# Editing a minibinder against prefoldin subunit 3

Target, prefoldin subunit 3: MKQPGNETADIVLKKLDEQYQKYKFMELNLAQKKRRLKGQIPEIKQTLEILKYMQKKKESTSSLETRFLLADNLYCKASVPPTDKVCLWLGANVMLEYDIDEAQALLEKNLSTATKNLDSLEEDLDFLRDQFTTTEVNMARVYNWDVKRRNKDDSTKTKA

Starting binder: GESPEERLERIMRSIMYDAERGDDGPYANEENAEYFEIYIPVKSEAAPPGEQAYLVLRTPIDQ

All structures and outcomes here are computed predictions about the binding interface, not measurements.

## Design 1: I38Y

The starting binder is the first working design. Its strand residue I38 packs against target V86 and L88. Does I38Y help or hurt?

Result: It is predicted to hurt and is dropped. The binder cannot be placed reliably, perhaps because tyrosine crowds this hydrophobic site.

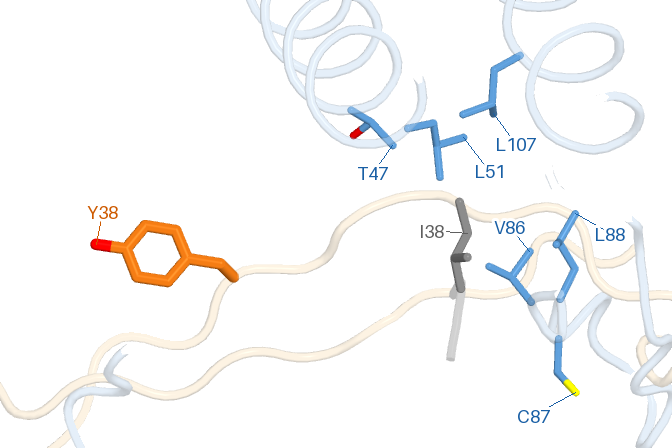
I38Y overlaid on the earlier pose, with the old side chain gray, the new one orange and target residues, including V86 and L88, blue. Each close-up shows one of several predicted models, with close polar atoms joined by dashes; the text counts only contacts that most of the models share.

## Design 2: R7V, I11V and I61L

In the binder's first helix, R7 contacts target E123, D124 and F127, while I11 nestles among target M26, L30, D124, F127 and L128. Binder loop residue I61 grazes target N110. Is R7V with I11V and I61L better, worse or the same?

Result: Worse, as modelled, and not kept. The pose is uncertain. Losing the salt bridge to target D124 may contribute, but no edit is isolated.

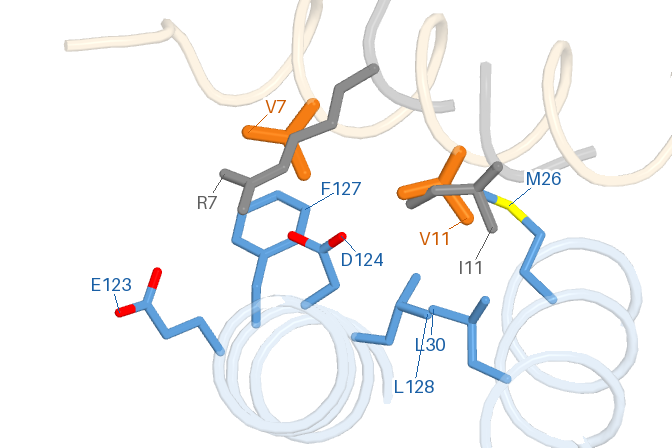
I11V and R7V near target M26, L30, D124 and F127.

## Design 3: I11Y, P60K and D62I

Binder I11 faces the hydrophobic patch around target L30. Near the binder's C-terminus, P60 touches target Q40, E43 and N110, and D62 touches target N110, A114 and N117. Do I11Y, P60K and D62I together enhance binding?

Result: No, predicted binding falls sharply, and the set is discarded. Without a dependable pose, the cause stays unclear.

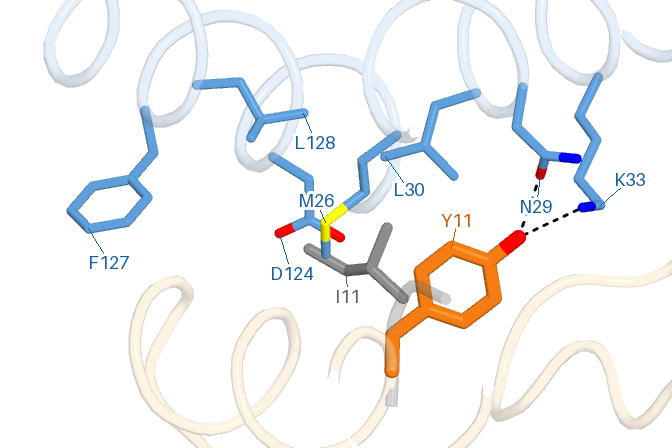
I11Y among target M26, L30, F127 and L128.

## Design 4: I38W

Binder I38 rests on target strand residues V86 and L88. Does I38W help or hurt?

Result: It hurts in the prediction, leaving no trustworthy pose, so I38 stays. Both tyrosine and tryptophan fare worse, suggesting limited room.

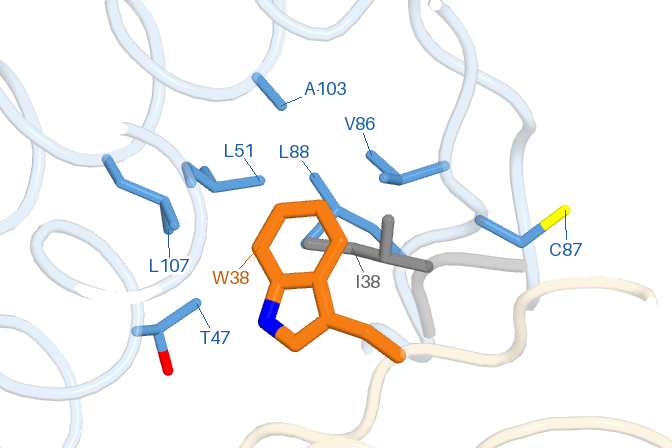
I38W beside target L51, V86 and L88.

## Design 5: D62I

Binder loop residue D62 lies against target A114 and hydrogen-bonds to target N117 and, through its backbone, N110. Is D62I alone better, worse or the same?

Result: Better, as computed, and it becomes the working design. I62 loses the bond to target N117, keeps the backbone bond and packs against target Q40, I44, N110, T113 and A114. A nonpolar side chain probably fills this space between helices better than a carboxylate.

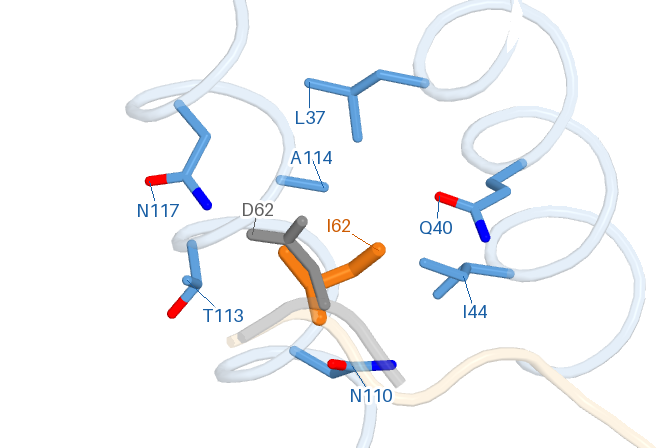
D62I among target Q40, I44, N110, T113 and A114.

## Design 6: K43E

Binder loop residue K43 shares a backbone hydrogen bond with target S79. Does K43E enhance binding?

Result: No, predicted binding is essentially unaltered, and K43 stays. E43 makes the same backbone bond, which likely explains why reversing the charge matters little.

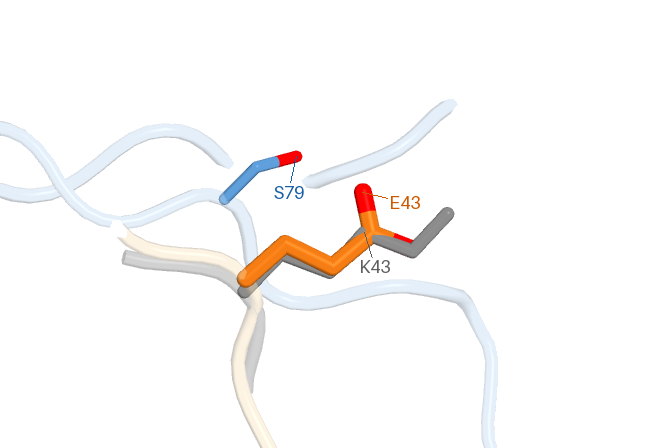
K43E beside target S79.

## Design 7: L8N

Binder helix residue L8 touches target Y23, M26 and F127. Does L8N help or hurt?

Result: Neither, by prediction, so L8 remains. N8 loses target M26 but still meets Y23 and F127, and a new hydrogen bond to Y23 may compensate.

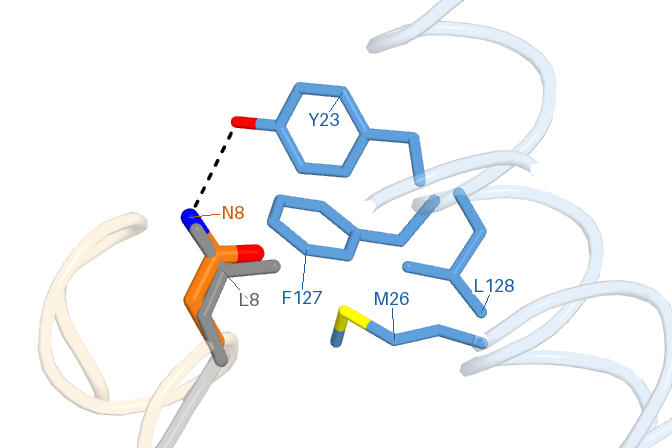
L8N near target Y23, M26 and F127.

## Design 8: R7W, L8V and I38V

Binder R7 pairs with target D124, binder L8 meets target Y23, M26 and F127, and binder I38 meets target V86 and L88. Is R7W with L8V and I38V better, worse or the same?

Result: Far worse in the model, with no reliable placement, and not adopted. Removing a salt bridge while shrinking two hydrophobic side chains may weaken several contacts at once.

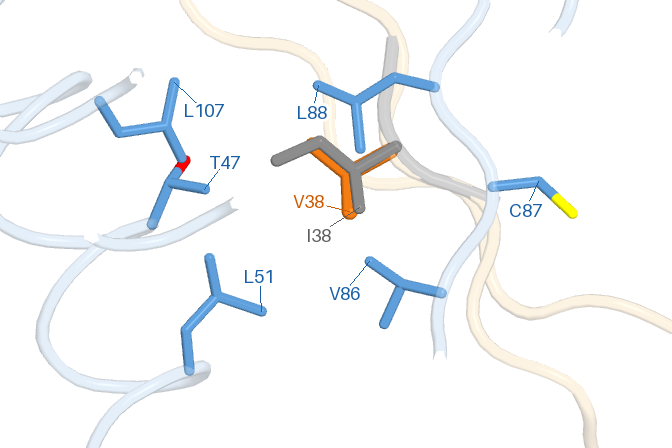
I38V beside target V86 and L88.

## Design 9: M12W, G25D and Y39I

Binder helix residue M12 touches target K22, F25 and M26, and binder G25 skims target Q32 and R36. Binder strand residue Y39 contacts target C87 and M95. Do M12W, G25D and Y39I enhance binding?

Result: No, modelled binding stays about level, and none is kept. W12 retains the same partners, D25 finds no lasting contact, and I39 still touches target M95 and bonds to the C87 backbone. Binder L8 loses target M26.

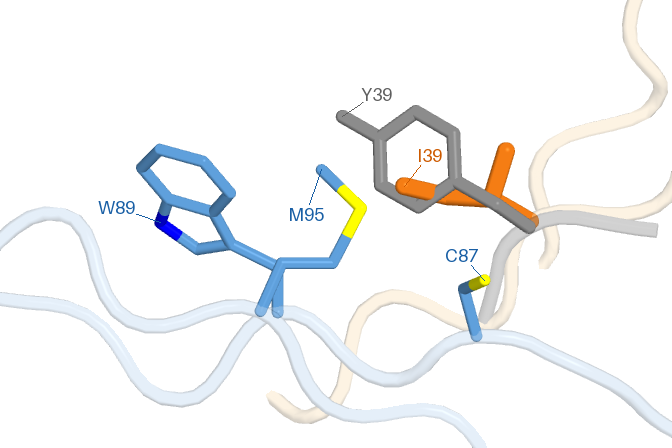
Y39I near target C87, W89 and M95.

## Design 10: A19I, D24I and A33Y

Binder A19, in the helix, and A33, in a loop, have no stable target partners, while binder loop residue D24 brushes target R36. Do A19I, D24I and A33Y help or hurt?

Result: They are predicted to help, and all enter the working design. I24 packs against target N29, Q32 and K33, binder Y33 and D23 meet target R36, and I19 grazes target F25 and N29. Broader packing probably explains the gain, though no single edit can be credited.

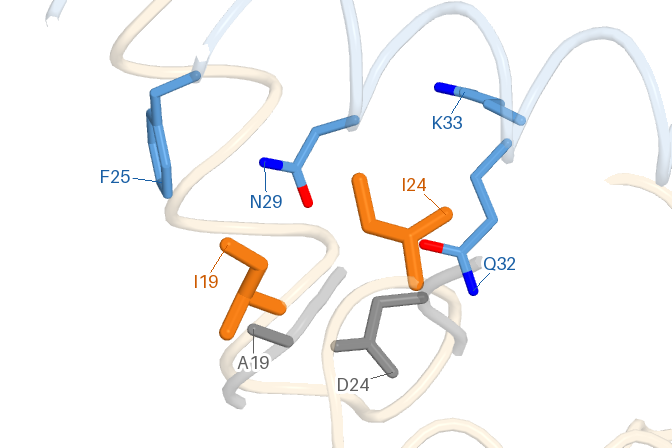
D24I and A19I along target F25, N29, Q32 and K33.

## Design 11: I11V

Binder I11 now touches target M26, L30, D124 and F127. Is I11V alone better, worse or the same?

Result: About the same, as predicted, and I11 stays. V11 loses only target F127. This hints that the other edits drove the loss in design 2, although the binder has since changed.

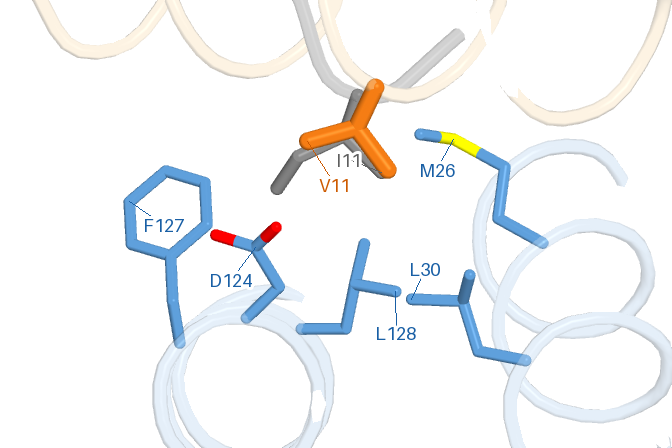
I11V among target M26, L30, D124 and F127.

## Design 12: G25Y

The backbone of binder loop residue G25 now hydrogen-bonds to target Q32. Does G25Y enhance binding?

Result: No, it reduces predicted binding and is dropped. The bond survives, but binder M16 loses target F25 and binder I24 loses target K33. Glycine may permit a loop shape that supports those contacts.

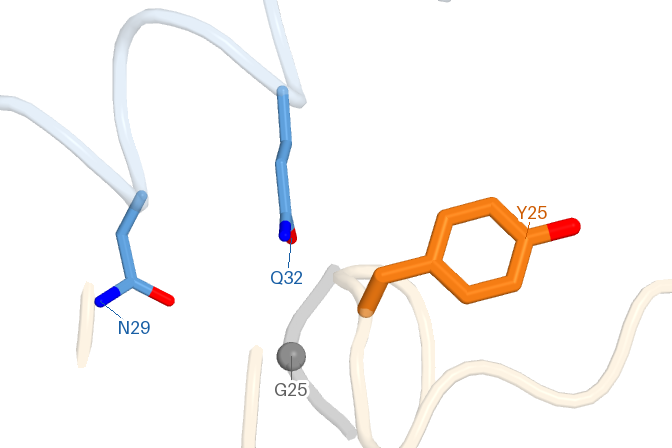
G25Y beside target N29 and Q32.

## Design 13: D23L

Binder loop residue D23 lies against target R36 and forms a salt bridge with it. Does D23L help or hurt?

Result: It helps in the model and joins the working design. L23 keeps the packing without the salt bridge. Leucine may suit arginine's hydrocarbon stem, and exposed charge pairs often contribute little.

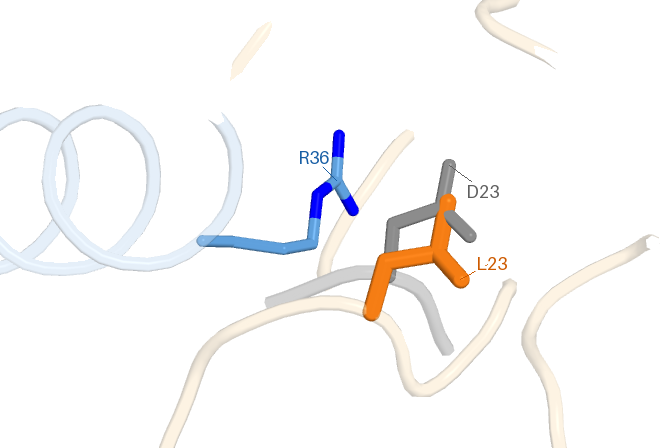
D23L beside target R36.

## Design 14: P4M, Y39F and P41R

Binder helix residue P4 touches target F127. In the binder's first strand, Y39 meets target C87 and M95, and P41 just reaches target P81 and K85. Is P4M with Y39F and P41R better, worse or the same?

Result: Much the same by prediction, so the working design stands. M4 adds target Q131, F39 keeps its partners, and R41 forms a salt bridge with target E97. These contacts do not explain the lack of gain.

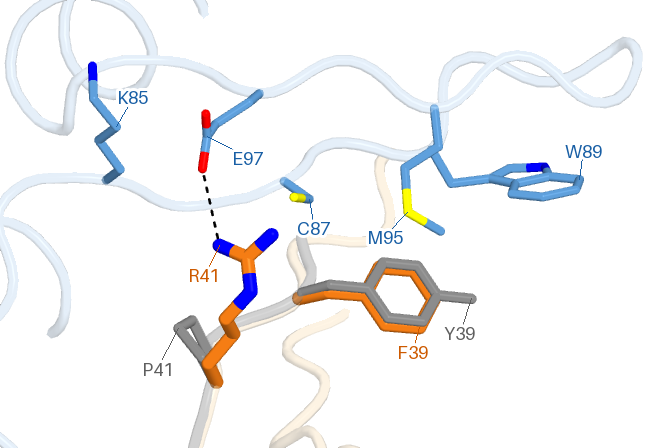
Y39F and P41R near target K85, C87, M95 and E97.

## Design 15: I11S, G25T and I62L

Binder I11 occupies the patch around target L30, binder G25 bonds to target Q32, and binder I62 sits among target residues including L37, I44 and A114. Do I11S, G25T and I62L enhance binding?

Result: No, computed binding drops steeply, and the set is rejected. No convincing pose emerges. Polar serine in a hydrophobic patch is a plausible cause, but either other edit could contribute.

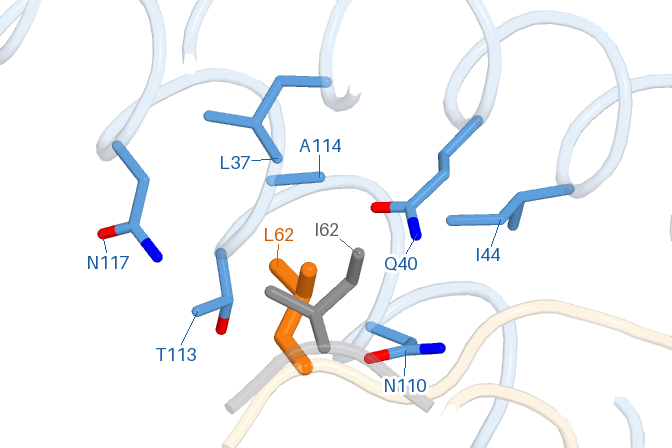
I62L among target L37, Q40, I44 and A114.

## Design 16: L8K

Binder L8 still rests against target Y23, M26 and F127. Does L8K help or hurt?

Result: Neither, as modelled, and L8 is retained. Like asparagine, lysine loses target M26, keeps Y23 and F127, and hydrogen-bonds to Y23, suggesting a partly exposed position.

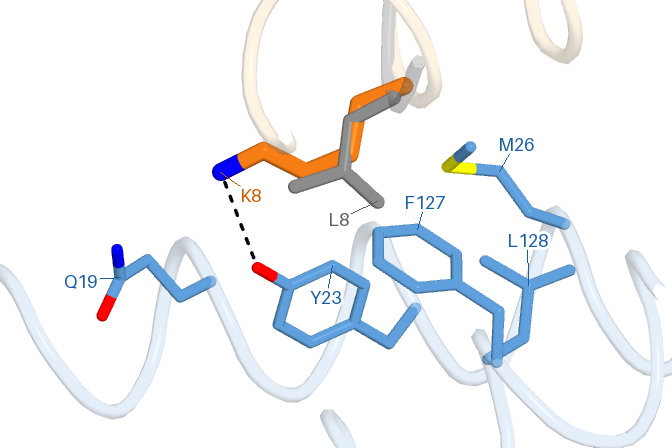
L8K near target Y23, M26 and F127.

## Design 17: Y39A

Binder Y39 leans on target C87 and M95 and shares a backbone hydrogen bond with C87. Is Y39A better, worse or the same?

Result: About the same in the prediction, so Y39 stays. A39 keeps only the backbone bond, suggesting that strand pairing matters more here than the ring.

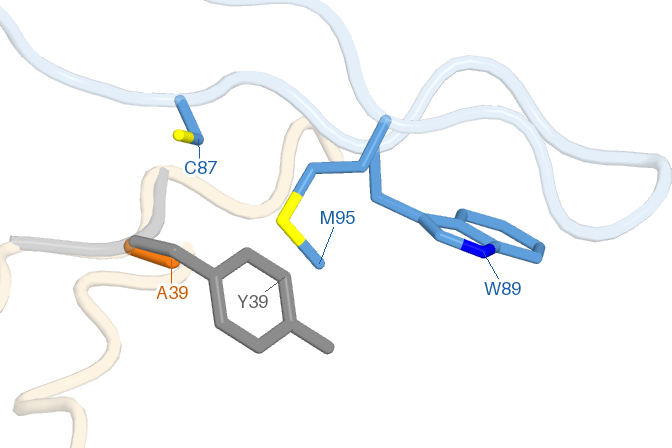
Y39A near target C87, W89 and M95.

## The final design

The best design carries A19I, D23L, D24I, A33Y and D62I, and is predicted to bind far better than the start, with a confidently modelled interface.

Final binder: GESPEERLERIMRSIMYDIERGLIGPYANEENYEYFEIYIPVKSEAAPPGEQAYLVLRTPIIQ

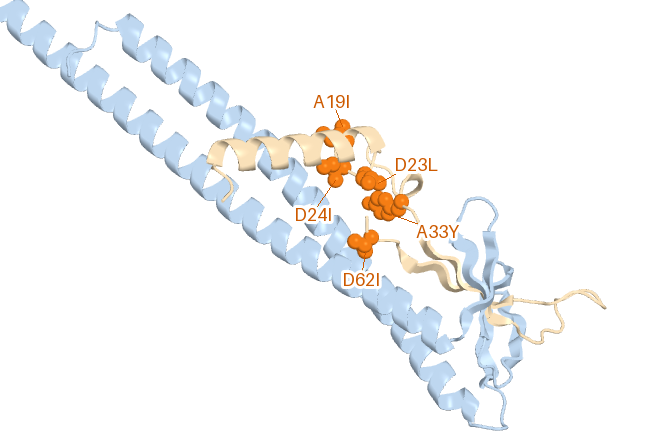
The final complex, with the target pale blue, the binder pale orange and side chains that differ from the start as orange spheres.

## What this target wants

The predictions favor a binder helix that lays hydrophobic I11, M12 and I15 across target F25, M26 and L30. Binder R7 and R10 pair with target D124, and binder D18 with target K33, though these charges are never tested alone. Binder positions 37 and 39 pair through their backbones with target W89 and C87, flanking an aliphatic I38.

The predicted gains accompany nonpolar packing on the target's helices: isoleucine at binder position 62, leucine at 23, and I19, I24 and Y33 as a group. Binder positions 8, 39 and 43 tolerate the substitutions tried, and 11 accepts valine.

The predictions disfavor large aromatics at binder position 38 and tyrosine in place of G25. Replacing binder R7, or putting serine or tyrosine at 11, also looks risky, though that evidence comes only from combined edits.